Client: My target is a DtxR family iron-dependent repressor from Bacillota: MAITEAVENYLETILILSQKQPDVHAIDICSYLGYSRPTVSIILKKMKDEGLVTVDGDNHIRLTDAGRSVAEHIYDRHTVLTDFFILLGVNRDVAAEDACKVEHDISDETFALLKAHYRKLAGEAENKK

The starting nanobody is: QVQLVESGGALVQPGGSLRLSCAASGRSFSFYSMRWYRQAPGKEREWVAYINFSGSITLYEDSVKGRFTISRDDARNTVYLQMNSLKPEDTAVYYCAASIGGFLADYAYWGQGTQVTVSS

Co-folded model of the target and the binder:
């Protein structure tokens, strides 16, 4: 079944939080996304039932391999799109914000071609410094 | 935050090979993009190689393409630079650097460097 944009956003958030701190709890997700505990709990249960996250006895939330694959896929899009927009001349904060708007909605075909073009442009830009 | 320690620098003959390691401490290694830079005496520091967080993108400075390979081992929190066909102009202090984001990221954490000398 297709992974929803909402689920992708939660999984990416868990990935990001896990790099900042050793343990991730539902309250950390609430604080990061600005959502209520009941809203976050509903999605966490769904993601747990779908094998995308685990919640241990101390309520630590972790990505499974499947969840991590989804989270890393979206984060890869975020960083590539952000860089691509910066190369076009977009301000860094605006580029990151716009990348967030785009990263869930483009096809894998479009992203793969954009990524290939980005690799060339990014290498050329750094070599000319 | 992350602390980086480079190792593996040595004196080698032209045409030789050398592998540099950059060990990272901290829990965020798999999230960082990683770079190697080098600085020869009296010259500006120059970028050498880049690898993104997933390892799916690698980029190289033109003078090292085909000779140098960057790789990462997230299980060991380590980035490598394999240097083959070394030339005297490769002599420099080599630094690894880590940043959050892509190739154009503003912020970097730096190691203290390791000396590579290529001479007869």
């Amino acid at each position: 079944m297709a992974i929803t944009e909402a689920v992708e956003n939660y999984l990416e958030t868990i990935l990001i939080l896990s790099q900042k701190q050793p343990d991730v709890h539902a309250i950390d997700i609430c604080s990061y996304l600005g959502y209520s505990r009941p809203t976050v709990s509903i999605i966490l249960k769904k993601m747990k039932d779908e094998g995308l996250v685990t919640v241990d006895g101390d309520n630590h939330i972790r990505l499974t391999d499947a969840g991590r694959s989804v989270a890393e896929h979206i984060y890869d899009r975020h960083t590539v799109l952000t860089d691509f927009f910066i190369l076009l001349g977009v301000n860094r904060d605006v580029a990151a914000e716009d990348a967030c708007k785009v990263e869930h909605d483009i096809s894998d075909e479009t992203f793969a071609l954009l990524k290939a073009h980005y690799r060339k442009l990014a290498g050329e830009a750094e070599n000319k410094k | 935050q992350v602390q980086l320690v480079e190792s593996g620098g040595a004196l080698v003959q032209p045409g030789g090979s050398l592998r540099l390691s950059c060990a990272a401490s901290g829990r965020s290694f798999s999230f960082y993009s990683m770079r190697w830079y080098r600085q020869a005496p009296g010259k500006e520091r120059e970028w050498v190689a880049y690898i993104n967080f997933s390892g799916s993108i690698t980029l190289y400075e033109d003078s090292v393409k085909g000779r140098f390979t960057i790789s990462r081992d997230d299980a060991r929190n380590t980035v490598y630079l394999q240097m083959n066909s070394l030339k005297p102009e490769d002599t420099a202090v080599y630094y690894c650097a880590a940043s959050i984001g892509g190739f154009l990221a503003d912020y970097a954490y730096w190691g203290q460097g390791t000396q590579v000398t290529v001479s007869s």

How does it sit?

Consultant: It lies across target helices. With each chain numbered sequentially, not by an antibody scheme, F31 in CDR1 rests against target L15 and Q19. In CDR2, F53 meets target E72, Y75 and D76, while S56, I57 and L59 reach target K115, Y118 and R119. In CDR3, the F103 and L104 backbones hydrogen-bond to target D83, L104 nestles against target I86 and L87, and D106 pairs with target R92. Framework W47 and D62 touch target E126 and N127. All structures and binding outcomes here are computational estimates, not measurements.

Client: What does the mutant L59D/G102R do?

Consultant: It is predicted to diminish binding sharply. Binder L59 originally leans on target R119, and G102 grazes target T79 and D83. The mutant has no reliable placement, so lost packing and a crowded CDR3 are only possible causes.

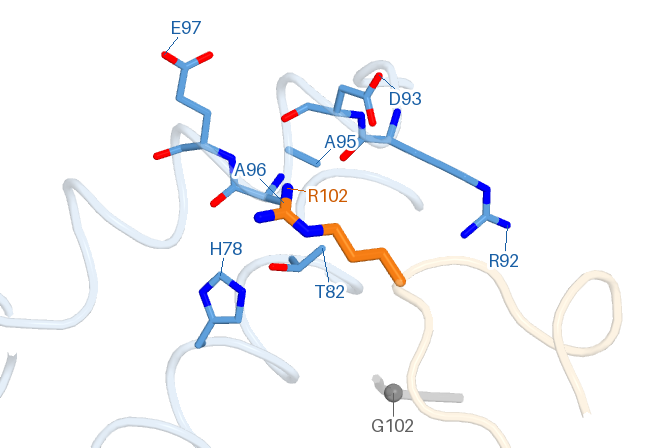
G102R overlaid on the parent pose, with the old side chain gray, the new one orange and target residues, including H78, T82 and E97, blue. In every panel, a dashed line is a polar contact in that particular model; a bond that most other predictions lack is treated as absent in the text.

Client: And R27W/S28N/F53I/L104S?

Consultant: Predicted binding falls steeply, and no dependable pose emerges. Binder R27 and S28 only brush the target beforehand, whereas F53 and L104 sit firmly against it. Shrinking those two is the likelier cost, though the swaps aren't separated.

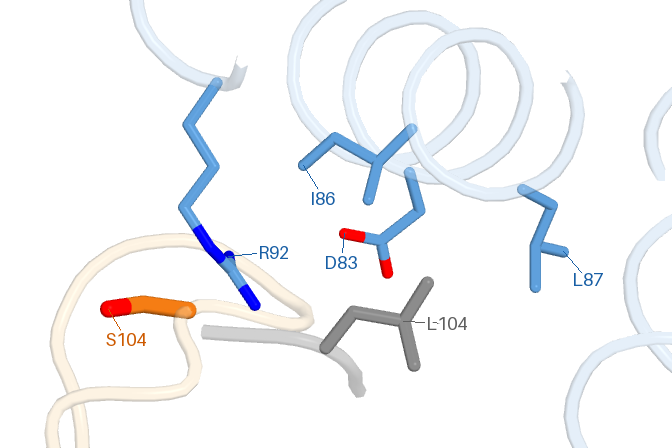
L104S overlaid on the parent pose, beside target D83, I86, L87 and R92.

Client: What about S30R alone?

Consultant: That swap is predicted to diminish binding. Binder S30 has no consistent partner, and the arginine mutant cannot be placed confidently, so the contacts offer no explanation.

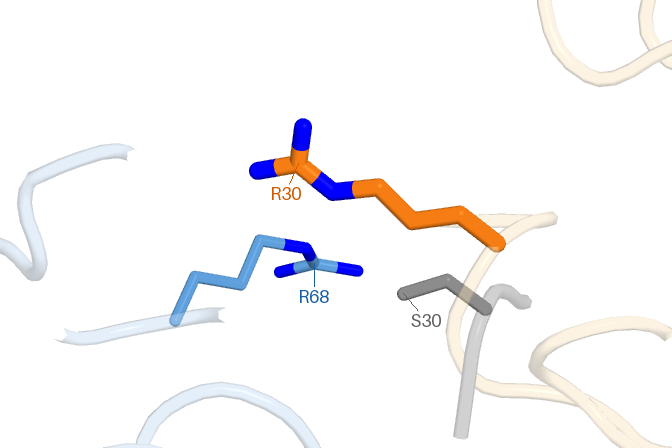
S30R near target R68.

Client: How does R27K/F31A fare?

Consultant: Expected binding diminishes, with the pose uncertain. Lysine keeps the charge at binder position 27, but alanine removes the ring lying against target L15 and Q19, which plausibly matters more.

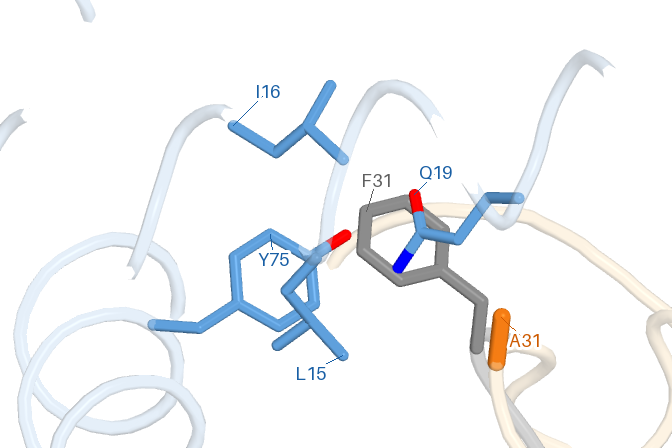
F31A with target L15, I16, Q19 and Y75.

Client: And S30R/I100L/L104F/D106E?

Consultant: Together they are predicted to boost binding, making this the parent sequence for further swaps. Binder R30 gains a salt bridge to target E72, and L100 presses against target Q19 and K20, where isoleucine made only glancing contact. F104 keeps leucine's partners, while E106 gives up the salt bridge to target R92. The F31 backbone gains a hydrogen bond to target Y75, and N52 loses one to target D76. Since S30R alone does worse, any benefit from it apparently depends on the accompanying swaps.

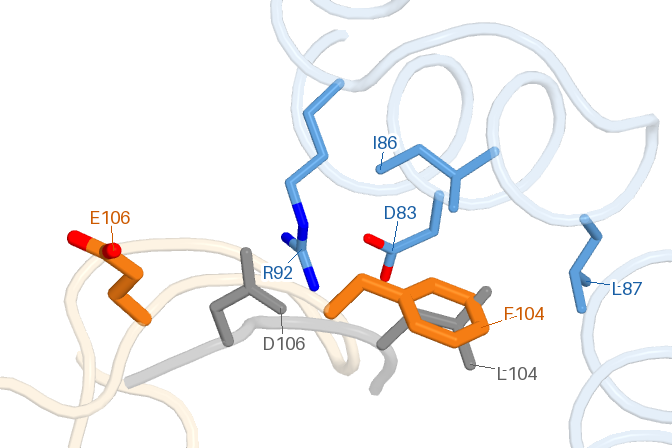
L104F/D106E with target D83, I86, L87 and R92.

Client: What does F31L do to that parent?

Consultant: It is predicted to boost binding and is carried forward. Leucine keeps the contacts with target L15, Q19 and Y75 but no longer touches E72. Farther away, the binder's Y60 backbone gains a hydrogen bond to target N127. A smaller hydrophobic side chain may let the whole nanobody settle better.

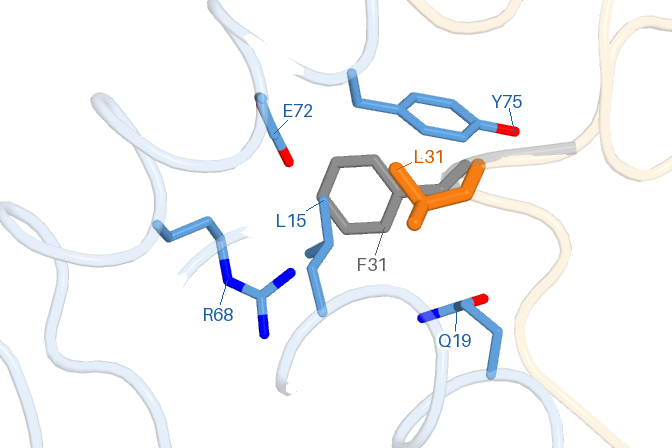
F31L among target L15, Q19, R68, E72 and Y75.

Client: How about F104Y/A108D?

Consultant: Computed binding gets a boost, and both swaps join the parent sequence. Binder Y104 still lies against target D83, I86 and L87, although its backbone bond to target R92 disappears, as does F53's contact with target E72. Binder position 108 has no lasting partner before or after. The contacts don't explain the gain, and neither swap can take sole credit.

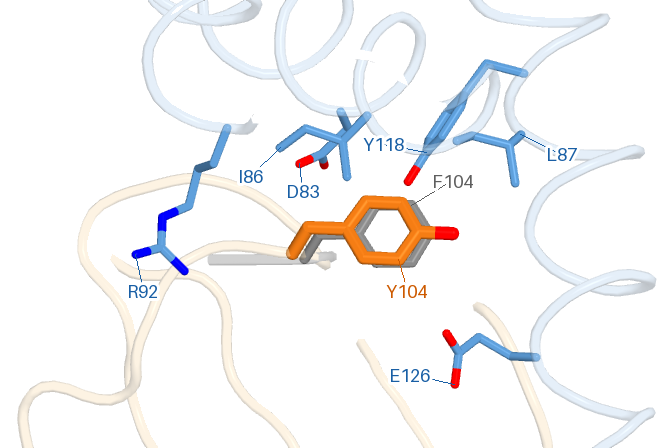
F104Y with target D83, I86, L87, R92, Y118 and E126.

Client: What happens with S28T/L31F/F53Y/F103I?

Consultant: Binding is predicted to diminish greatly, with no trustworthy pose. The mutant undoes the favorable leucine at binder position 31 and alters two rings, F53 against target Y75 and D76, and F103 against target E126. Any of these could contribute.

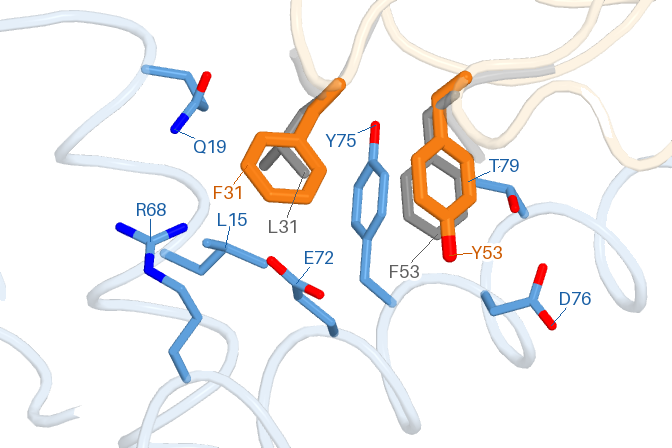
L31F/F53Y near target L15, Q19, E72, Y75 and D76.

Client: And R30S/F53L?

Consultant: The prediction is a large drop in binding. Binder S30 merely skims target E72, so the salt bridge is gone. L53 retains the ring's partners, and S54 gains a hydrogen bond to target D76, but L31 loses target Y75 and Y60 loses target N127. A loosened CDR1 may outweigh the new contacts.

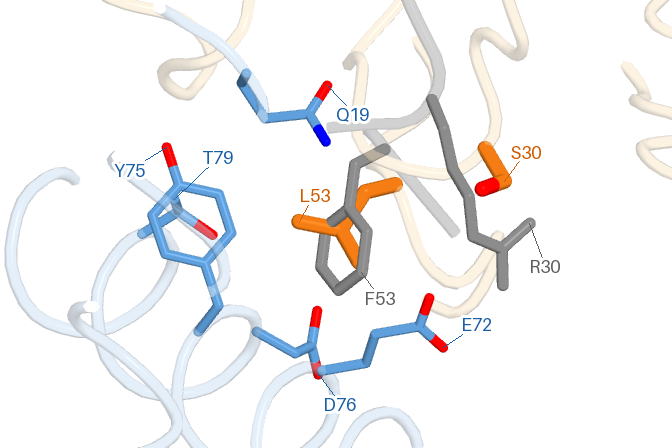
R30S/F53L with target Q19, E72, Y75, D76 and T79.

Client: What of R30S/L31F/Y104F/D108G?

Consultant: This combination is predicted to diminish binding severely. It removes the arginine that pairs with target E72 and restores the bulkier ring beside target L15. Without a credible pose, those effects can't be untangled from the CDR3 swaps.

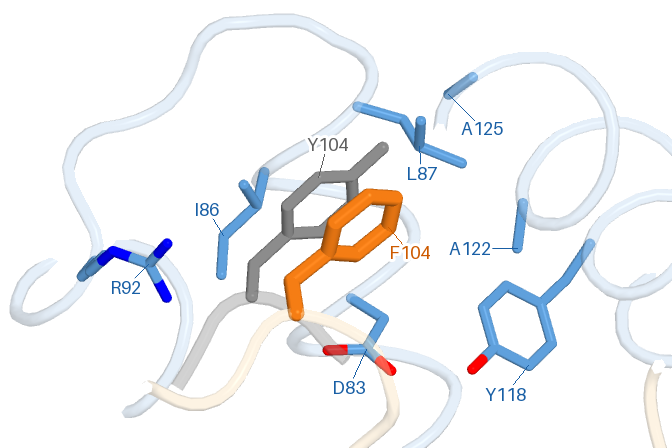
Y104F near target D83, I86, L87, R92 and Y118.

Client: How does R30Y/G102L come out?

Consultant: Modelled binding is far weaker, and the placement is unresolved. Tyrosine cannot supply a positive charge for target E72, and leucine adds bulk where glycine may give CDR3 room or flexibility. Both mutants replacing binder G102 do badly, though each carries another swap.

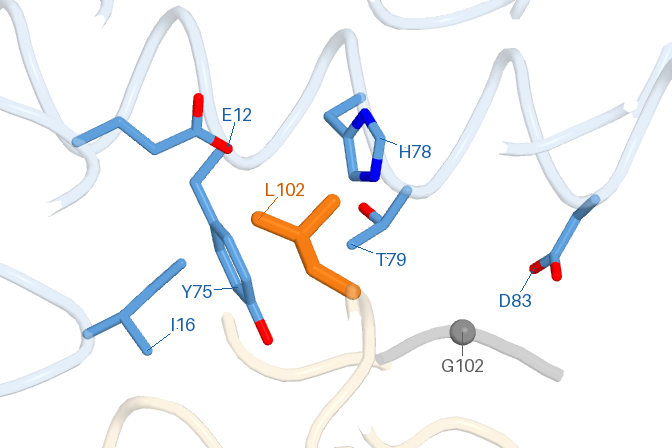
G102L overlaid on the parent pose, near target Y75, H78, T79 and D83.

Client: And L31T/F53Y?

Consultant: The pair is predicted to diminish binding markedly. Both positions keep their partners, and T31 even adds a hydrogen bond to target Q19. A backbone bond to target Y75 shifts from binder G101 to L100, and Y60 loses target N127. Burying new hydroxyl groups may be costly, but the contacts alone don't account for so large a drop.

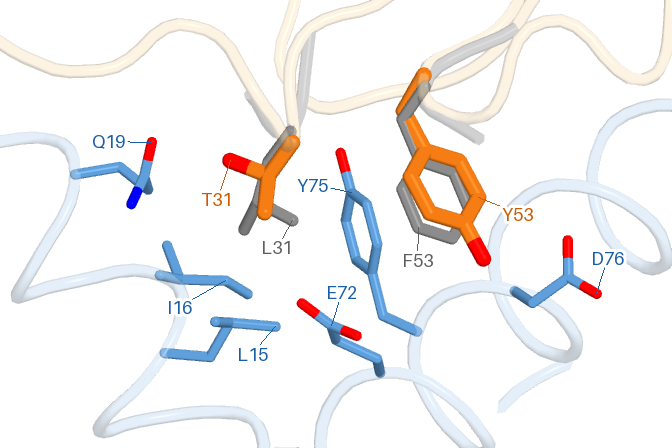
L31T/F53Y with target L15, I16, Q19, E72, Y75 and D76.

Client: What about L31F/F53L/I57V/Y104F?

Consultant: Expect greatly diminished binding. Binder F31 trades target Y75 for R68 and E72, while Y60 and D62 lose hydrogen bonds to target N127. L53, V57 and F104 add contacts with target T79, R119 and R92, respectively, which seemingly fail to compensate.

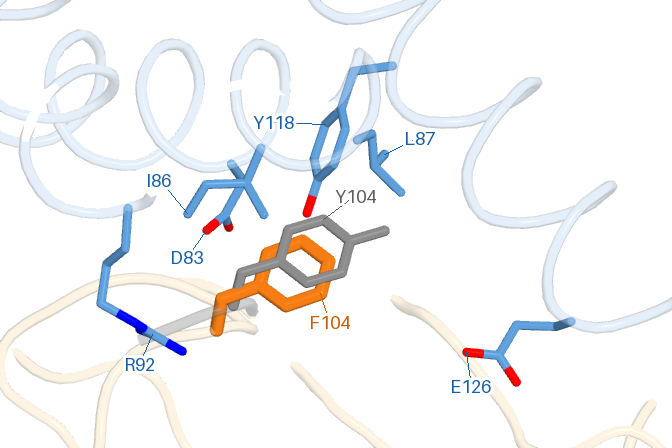
Y104F beside target D83, I86, L87, R92, Y118 and E126.

Client: And R30S/L31F/F53Y/S56Y?

Consultant: A heavy loss of binding is predicted, with no convincing pose. The charge facing target E72 goes, binder positions 31 and 53 grow, and a large ring replaces the serine that hydrogen-bonds to target K115. Lost polar contacts and crowding are both plausible.

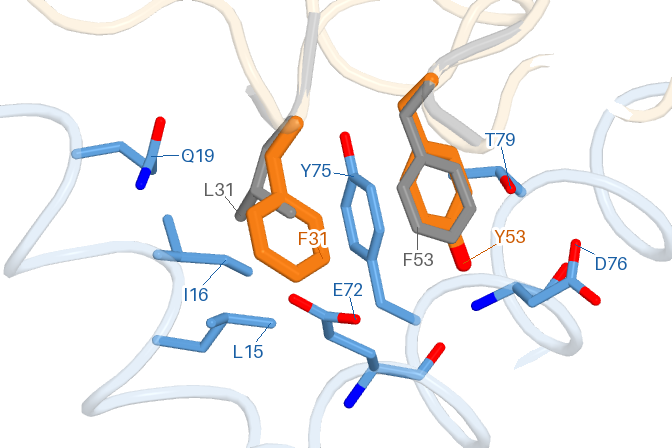
L31F/F53Y overlaid on the parent pose, near target L15, Q19, Y75 and D76.

Client: What does Y104V do by itself?

Consultant: It is predicted to diminish binding sharply. Valine still touches target D83, I86 and L87 and regains the backbone bond to target R92, while binder Y60 loses target N127. The short, branched side chain probably covers this largely hydrophobic patch less fully than tyrosine, despite having the same neighbors.

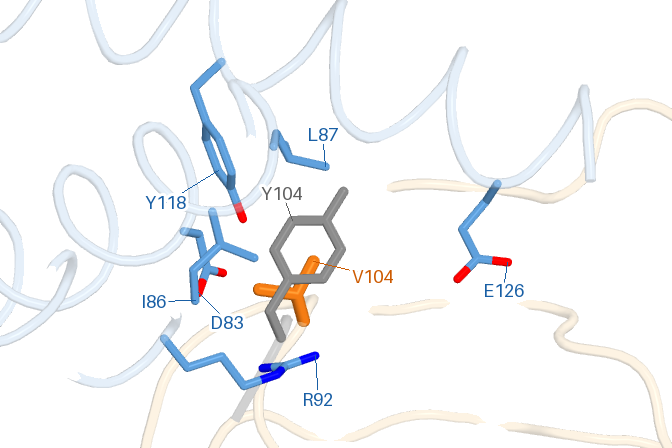
Y104V with target D83, I86, L87, R92, Y118 and E126.

Client: And F103G?

Consultant: Predicted binding diminishes. Binder F103 rests on target E126 and bonds through its backbone to target D83, whereas glycine only grazes target A96. Binder R35 gains a salt bridge to target E126 but approaches the like-charged K129, and the framework's hydrogen bonds to target N127 vanish. The ring likely helps position both loop and framework.

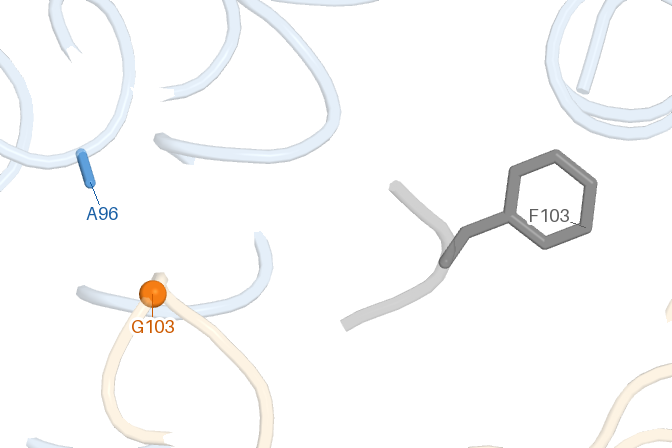
F103G near target A96, with the parent overlaid on the new pose.

Client: Which design comes out best overall?

Consultant: The one carrying S30R/F31L/I100L/L104Y/D106E/A108D. It has a confidently modelled interface and is predicted to bind far better than the start: QVQLVESGGALVQPGGSLRLSCAASGRSFRLYSMRWYRQAPGKEREWVAYINFSGSITLYEDSVKGRFTISRDDARNTVYLQMNSLKPEDTAVYYCAASLGGFYAEYDYWGQGTQVTVSS

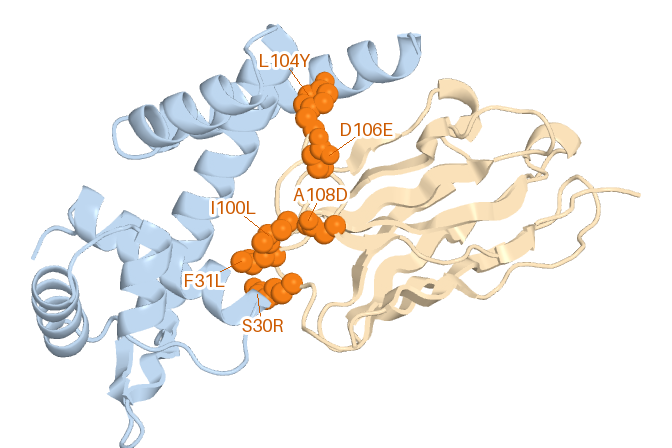
The final complex, with the target pale blue, the binder pale orange and side chains that differ from the start as orange spheres.

Client: So what does this target want from a binder?

Consultant: Single swaps give the clearest lessons. The predictions favor leucine over phenylalanine at binder position 31, against target L15, Q19 and Y75. They prefer tyrosine to valine at 104, against target D83, I86 and L87, and phenylalanine to glycine at 103, against target E126.

Combined swaps suggest, less firmly, keeping binder R30 opposite target E72 in this background, F53 on target Y75 and D76, and glycine at 102. The best model also has binder S56, I57 and L59 along target K115, Y118 and R119, with framework Y60 and D62 hydrogen-bonding to target N127.

The predictions discourage shrinking the rings at binder positions 103 and 104, adding hydroxyls at 31 and 53 together, and gaining scattered contacts at the expense of those with target Y75 and N127.